Nanobody designs against 6-carboxy-5,6,7,8-tetrahydropterin synthase

The target is 6-carboxy-5,6,7,8-tetrahydropterin synthase from Gemmatimonadota, possibly one domain of it: MFLLNVKASYDSAHFLRNYKGRCENLHGHHYVVEAGLAFDDVGEGGMAFDFTDAKRHLRAIAGELDHRNINDLEPFTTLEPSAENQARWIFEEMQGRLGEMAQHLVYVRVWETPNQWAQYSLKPTW

The starting nanobody, numbered sequentially along its chain: QVQLQESGGGLVQAGGSLRLSCAASGNEFGANPKGWYRQAPGKEREFVAAITNRGYTNYADSVKGRFTISRDNAKNTVYLQMNSLKPEDTAVYYCASMVRDYWGQGTQVTVSS

In silico complex, binder last:
Amino acid sequence: MFLLNVKASYDSAHFLRNYKGRCENLHGHHYVVEAGLAFDDVGEGGMAFDFTDAKRHLRAIAGELDHRNINDLEPFTTLEPSAENQARWIFEEMQGRLGEMAQHLVYVRVWETPNQWAQYSLKPTW
Amino acid sequence: QVQLQESGGGLVQAGGSLRLSCAASGNEFGANPKGWYRQAPGKEREFVAAITNRGYTNYADSVKGRFTISRDNAKNTVYLQMNSLKPEDTAVYYCASMVRDYWGQGTQVTVSS
């Protein structure tokens, strides 16, 4: 089994509506987002999957968040824009954009800082 | 707990059209129907079409230009407009939420020559 990882980044602001503390006020982060895809075998040309398509889709999604207040974007107008919910939302966007290859998507991980991340996956990755 | 219900299948002559609908019971985030798969007898289930939260659409090559996926968020419903139907499109069509293991029960589409 092979695991392929692609990365993108976005600079965004947000605040949490139902939390008292620093996150209650508008603040910004440099987010790094990763998507992992798993394959049992390599395909034609000795590659399991062409990274270019997965990376292009992840970058397009990140670009829609970049330089934005996430609280202004659906579904985050009502859903808390935590790193956890961002990871799930990005996972679901990737599933649709990958189409037939969506079955290979294992996780999306959002680094809110270099030291902390939230991850969404359908199955445990540990 | 989340149920997806397909409707709109039936028997149609080649070249005809059908519109499939898929509605979710409930309104949990991530439970919305987002895609269609199909399974012909003796074959594996295959991807047909998907629509994302941002409205990005993806289609299998075999249906591009003939099928259109769309969404009505107010009704929590996804549609598949199938035009120029061929006998090869005969299958049970399933909608999916793309959240873990949520599939509808399927609706039969039969295209006669």

All structures and binding effects here are computed, not measured, and may be mistaken.

The first design, T52N+Y56W, is a poorer predicted binder than its parent, the starting nanobody. In the parent's CDR2, T52 hydrogen bonds to target E93 and lies against G96, while Y56 rests on target R97. Both replacements are larger and may crowd this helix, but the mutant has no reliable pose in which to check.

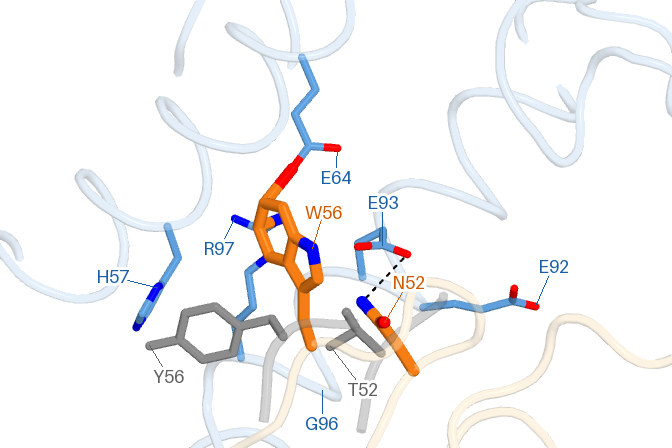
T52N+Y56W near target E93, G96 and R97, with old side chains in gray, new ones in orange and target residues in blue. Each close-up shows one of several predicted models, with close polar atoms joined by dashes; a bond that most other predictions lack is treated as absent in the text.

K34H+N53F+Y56Q+R100W also lowers predicted affinity. The parent's N53 bonds to target E93 through the backbone and its Y56 covers target R97, whereas K34 and R100 make little or no contact. Losing the ring at 56 could matter, though the modelled complex is too uncertain to say.

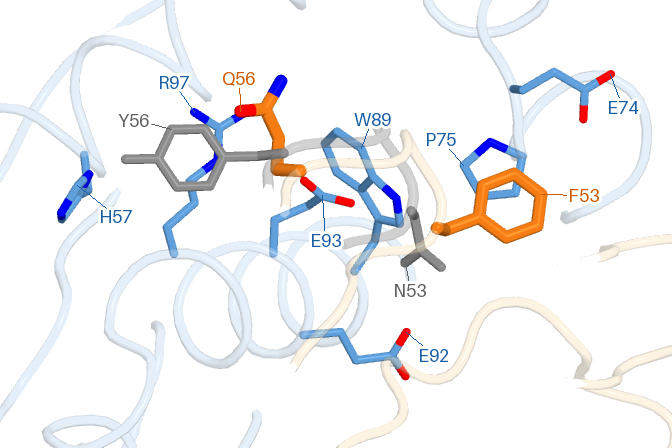
N53F and Y56Q near target W89, E93 and R97.

With A50D+T52R+N58H+R100T, predicted affinity decreases. The mutations put charged side chains at binder positions 50 and 52, close to target G96, and replace N58, which hydrogen bonds to the backbone of target R97. A close approach to glycine may leave little room for them, but again no dependable pose emerges.

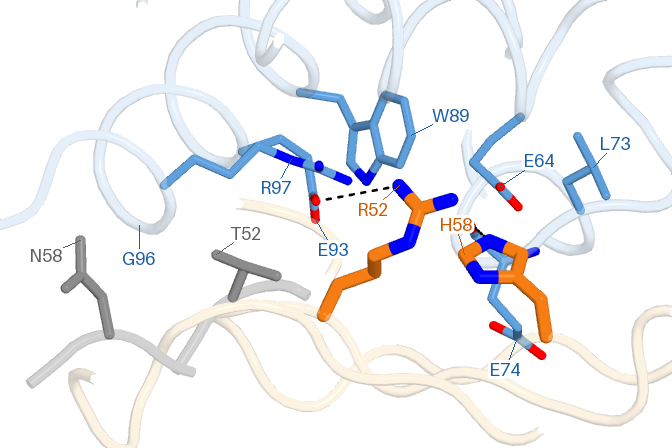
T52R and N58H near target E93, G96 and R97.

A31F+R54Y is a better predicted binder and becomes the parent. Binder R54 had a salt bridge with target E64 and lay against W89 and E93. Y54 gives up the charge pair but still reaches E64 and E93, hydrogen bonds to W89 and keeps the backbone bond to E93. F31 in CDR1, like the alanine before it, has no consistent contact. The tyrosine is the visible change, though its effect is not isolated.

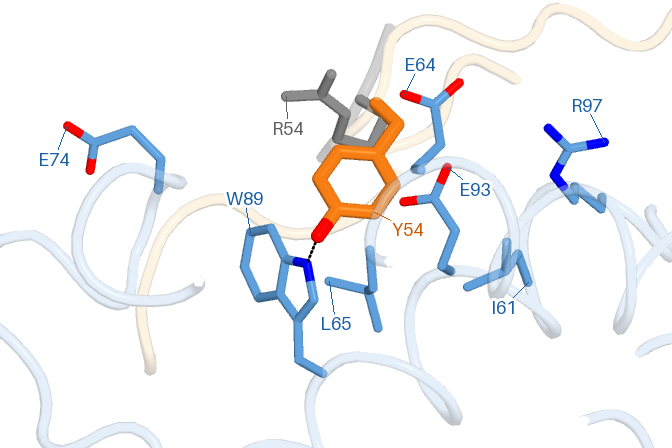
R54Y near target E64, W89 and E93.

Predicted affinity falls sharply with F29S+F31L+N32D+R100Q. The parent's F29 sits against target L79, R88 and W89, a largely nonpolar surface that serine would cover poorly. Binder positions 31 and 32 had no stable contacts to lose, and removing R100's charge from beside target R88 evidently does not compensate. Loss of F29 is a plausible cause, but the mutant cannot be placed with confidence.

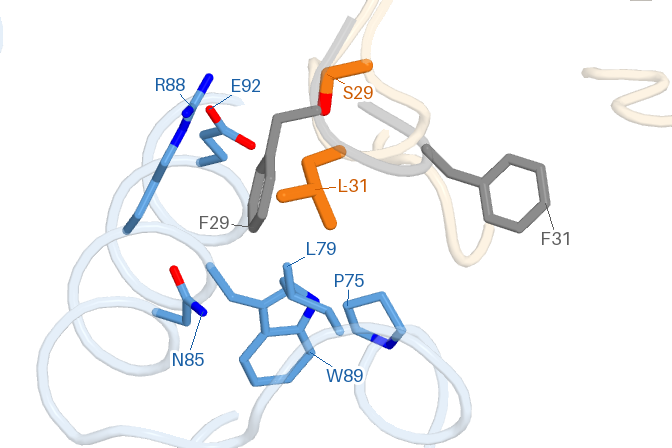
F29S and F31L near target L79, R88 and W89.

P33A+N53Y+Y54R+V99S gives a large increase in predicted affinity and is carried forward. Alanine at binder position 33 has the backbone NH that proline lacks, and a backbone hydrogen bond to target E92 appears. Y53 trades the asparagine's contact with target W89 for contacts with E74 and P75, including a hydrogen bond to E74. The restored R54 pairs with target E64 again. In CDR3, S99 leaves target E92, where the valine sat, touches L122 and makes a backbone bond to Q95.

CDR1 also settles in, with F31 now against target P75 and L79 and N32 against E92, although binder E28 loses a salt bridge with target R88. The four mutations share the credit.

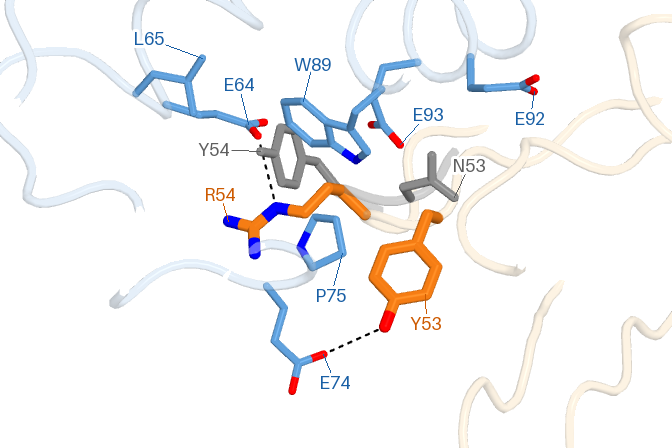
Y54R and N53Y near target E64, E74, P75, W89 and E93.

T52A+M98F makes a poorer predicted binder. A52 stays against target E93 and G96 but loses the threonine's hydrogen bond. F98 keeps contact with target Q95, adds a backbone bond to it and reaches A102 in place of G99. Binder A50 and S99 lose their contacts with target G96 and L122, and binder R100 comes near the like charge of target R88, suggesting an unfavorable shift of CDR3.

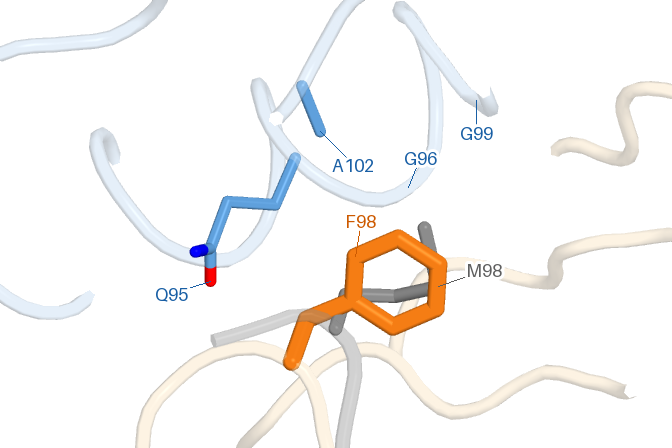
M98F near target Q95, G99 and A102.

For F31N+S99V, predicted affinity decreases greatly. The small, polar N31 only grazes the target where phenylalanine covered P75 and L79. V99 moves from target L122 to E92 and Y120, and the backbone bond between binder A33 and target E92 disappears. Either the uncovered hydrophobic patch or crowding at E92 could be responsible.

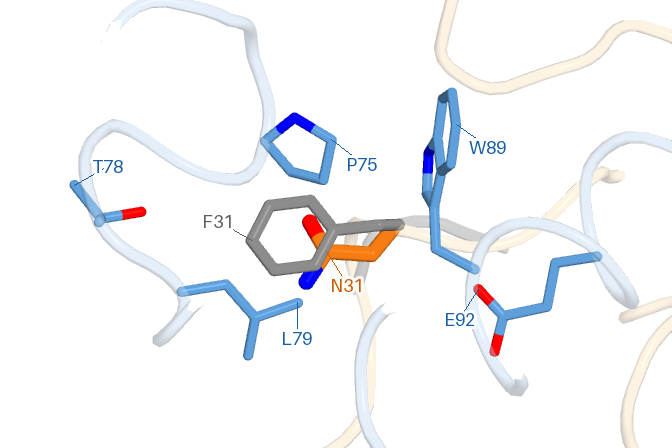
F31N near target P75, L79 and W89.

F31L+Y56F reduces predicted affinity. L31 keeps target P75 and L79 and adds R88 and W89, while F56 lies against target H57 and R97 just as the tyrosine did. The contacts do not explain the decrease, and touching more residues need not mean a better fit.

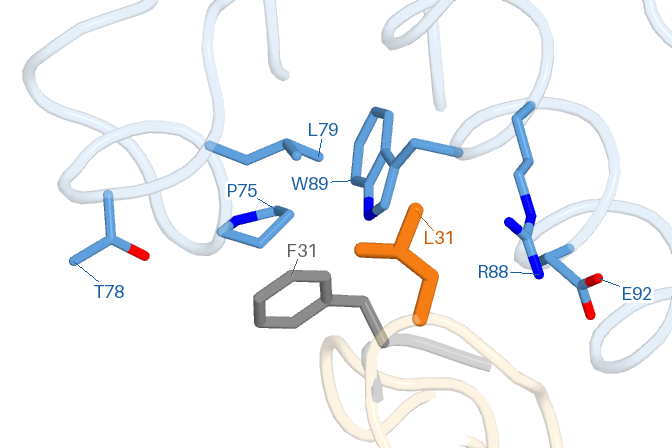
F31L near target P75, L79, R88 and W89.

N32G+Y53R is a much poorer predicted binder. R53 turns the tyrosine's hydrogen bond with target E74 into a salt bridge and still touches P75. G32, however, retains little of the asparagine's contact with target E92, and binder A33 loses its bond to that glutamate. Glycine may loosen CDR1 by more than an exposed charge pair can repay.

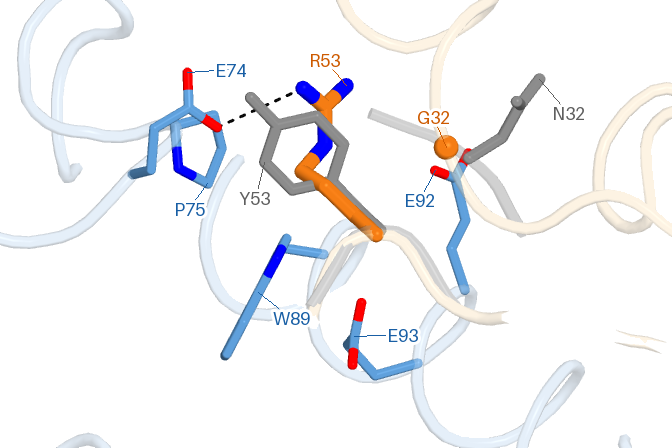
Y53R and N32G near target E74, P75 and E92.

F31G+Y53R+M98L+D101P likewise brings a steep drop in predicted affinity. G31 leaves target P75 and L79 altogether, and R53 pairs with E74 but no longer touches P75. L98 holds target Q95 and loses G99, while binder position 101 stays out of contact. The backbone bonds from binder A33 to target E92 and from binder R54 to target E93 both go, so the disruption appears to span two loops.

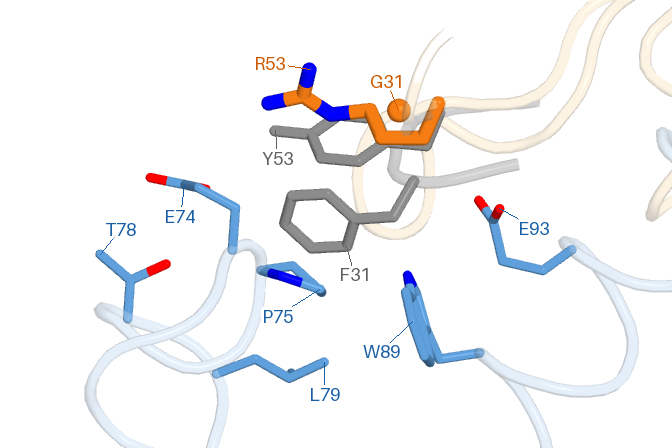
Y53R and F31G near target E74, P75 and L79.

Predicted affinity is far lower with S99D+R100G. D99 still touches target L122, but it loses the serine's backbone bond to Q95 and puts a negative charge beside E92. G100 gives up only a marginal contact with target Q103. Repulsion at E92 is a reasonable explanation, especially as binder A33 again loses its bond there.

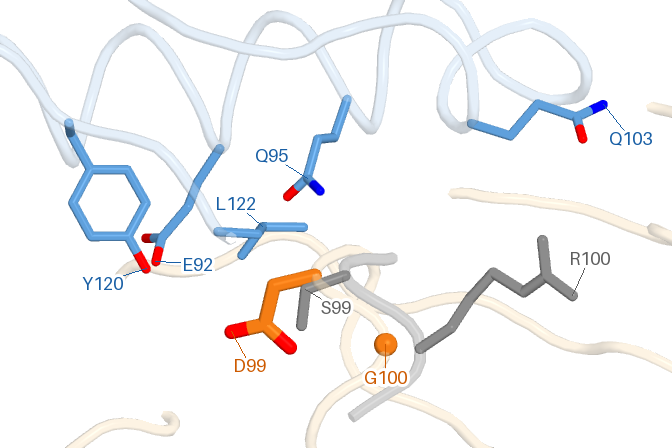
S99D and R100G near target E92, Q95, Q103 and L122.

G30P+T52A increases predicted affinity and becomes the new parent. P30 makes no lasting contact, nor did the glycine. A52 still touches target E93, without the hydrogen bond or the G96 contact, and binder Y53 lets go of target E74. Meanwhile binder E28 regains its salt bridge with target R88, and binder A33 meets target Q95. Proline may stiffen CDR1 in a useful shape. Since T52A was also in a poorer design with M98F, the partner mutation seems to matter, but the alanine's own effect is unknown.

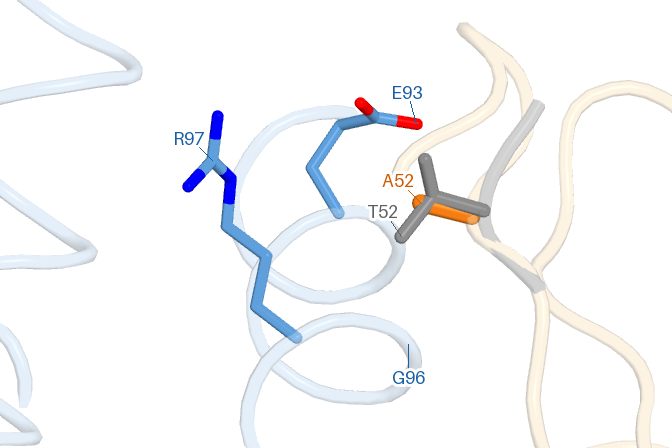
T52A near target E93 and G96.

A52V+R54V+Y56I+R100M yields a far poorer predicted binder. The parent's R54 pairs with target E64, lies against W89 and bonds to the backbone of E74 and to E93, and the short V54 keeps almost none of this. V52 adds target G96, but I56 loses H57 and M100 loses Q103. Position 54 is the likeliest cause, as both arginine and tyrosine there spanned E64 and W89.

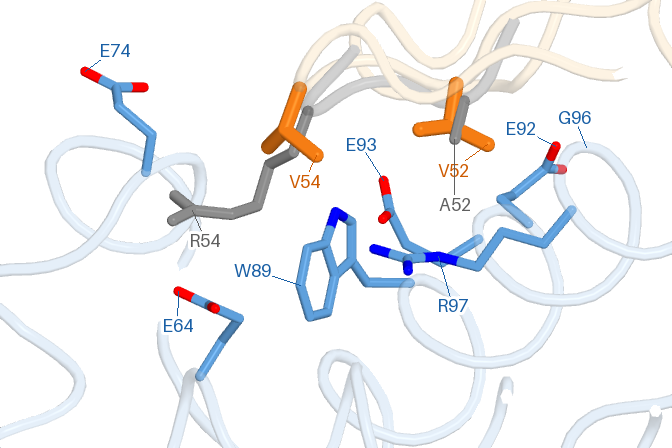
R54V and A52V near target E64, W89, E93 and G96.

With F29E+F31W, predicted affinity goes down. E29 abandons the phenylalanine's place against target L79, R88 and W89, forming no salt bridge with R88, and binder E28 loses its own. W31 spreads from target P75 and L79 onto R88, W89 and E92. One larger ring apparently does not replace two phenylalanines.

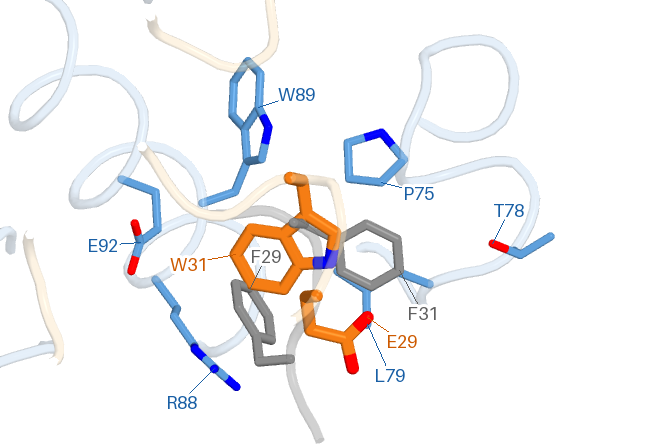
F29E and F31W near target P75, L79, R88 and W89.

F31I+N32E+Y53G+S99R leaves predicted affinity about unchanged, and the parent is kept. I31 holds target P75 but not L79, and G53 loses P75 while keeping the backbone bond to E93. E32 sits against the like-charged target E92. R99 keeps target L122, adds F91 and forms a salt bridge with E92, which may offset those costs. In this combination the ring at binder position 53 is dispensable.

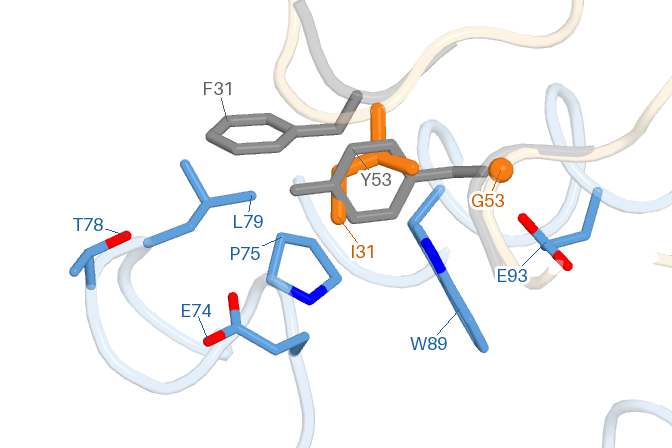
F31I and Y53G near target P75, L79 and E93.

E28W+S99Y is a poorer predicted binder. W28 gives up the salt bridge with target R88 and finds no regular partner. Y99 swings away from target L122 to lie against E100, A102 and Q103, hydrogen bonding to the E100 backbone. These new contacts seem not to make up for the lost ones.

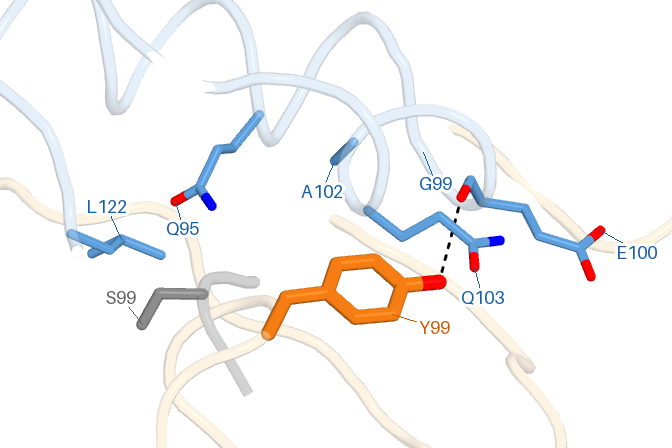
S99Y near target E100, A102, Q103 and L122.

The best design is the one from G30P+T52A, a far better predicted binder than the start, with a confidently modelled interface. In all, it carries G30P+A31F+P33A+T52A+N53Y+V99S: QVQLQESGGGLVQAGGSLRLSCAASGNEFPFNAKGWYRQAPGKEREFVAAIAYRGYTNYADSVKGRFTISRDNAKNTVYLQMNSLKPEDTAVYYCASMSRDYWGQGTQVTVSS

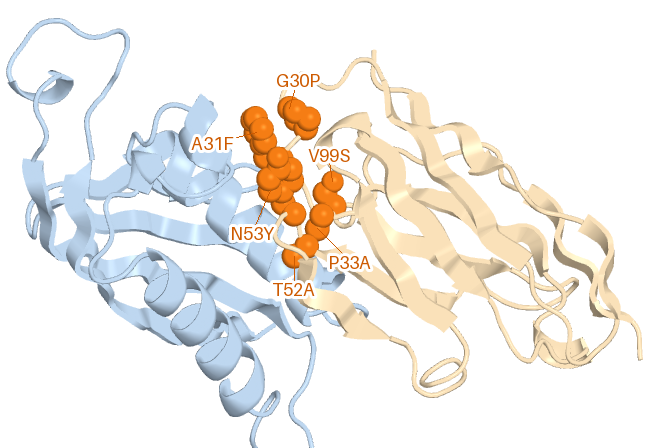
The final complex, with the target in pale blue, the binder in pale orange and side chains that differ from the start as orange spheres.

The predictions favor a binder that covers the target's P75, L79, R88 and W89 patch with phenylalanines at 29 and 31, with E28 alongside to pair with R88. They also favor N32 and a non-proline residue such as alanine at 33, whose backbone bond to target E92 is lost in most of the steepest declines. Proline suits binder position 30.

In CDR2, the favored pattern is small residues at 50 and 52, backbone bonds from 53 and 54 to target E93, and a long side chain at 54, such as arginine, that reaches target E64 and W89. Binder Y56 and N58 hold target R97, framework F47 meets target G99 and E100, and binder M98 lies against target Q95. Serine works at binder position 99, and arginine there merits a separate test.

The predictions argue against polar or very small residues at binder positions 29 and 31, glycine at 32, bulk at 52, a short side chain at 54 and an acid at 99. Every design combines mutations, so each of these preferences remains an inference.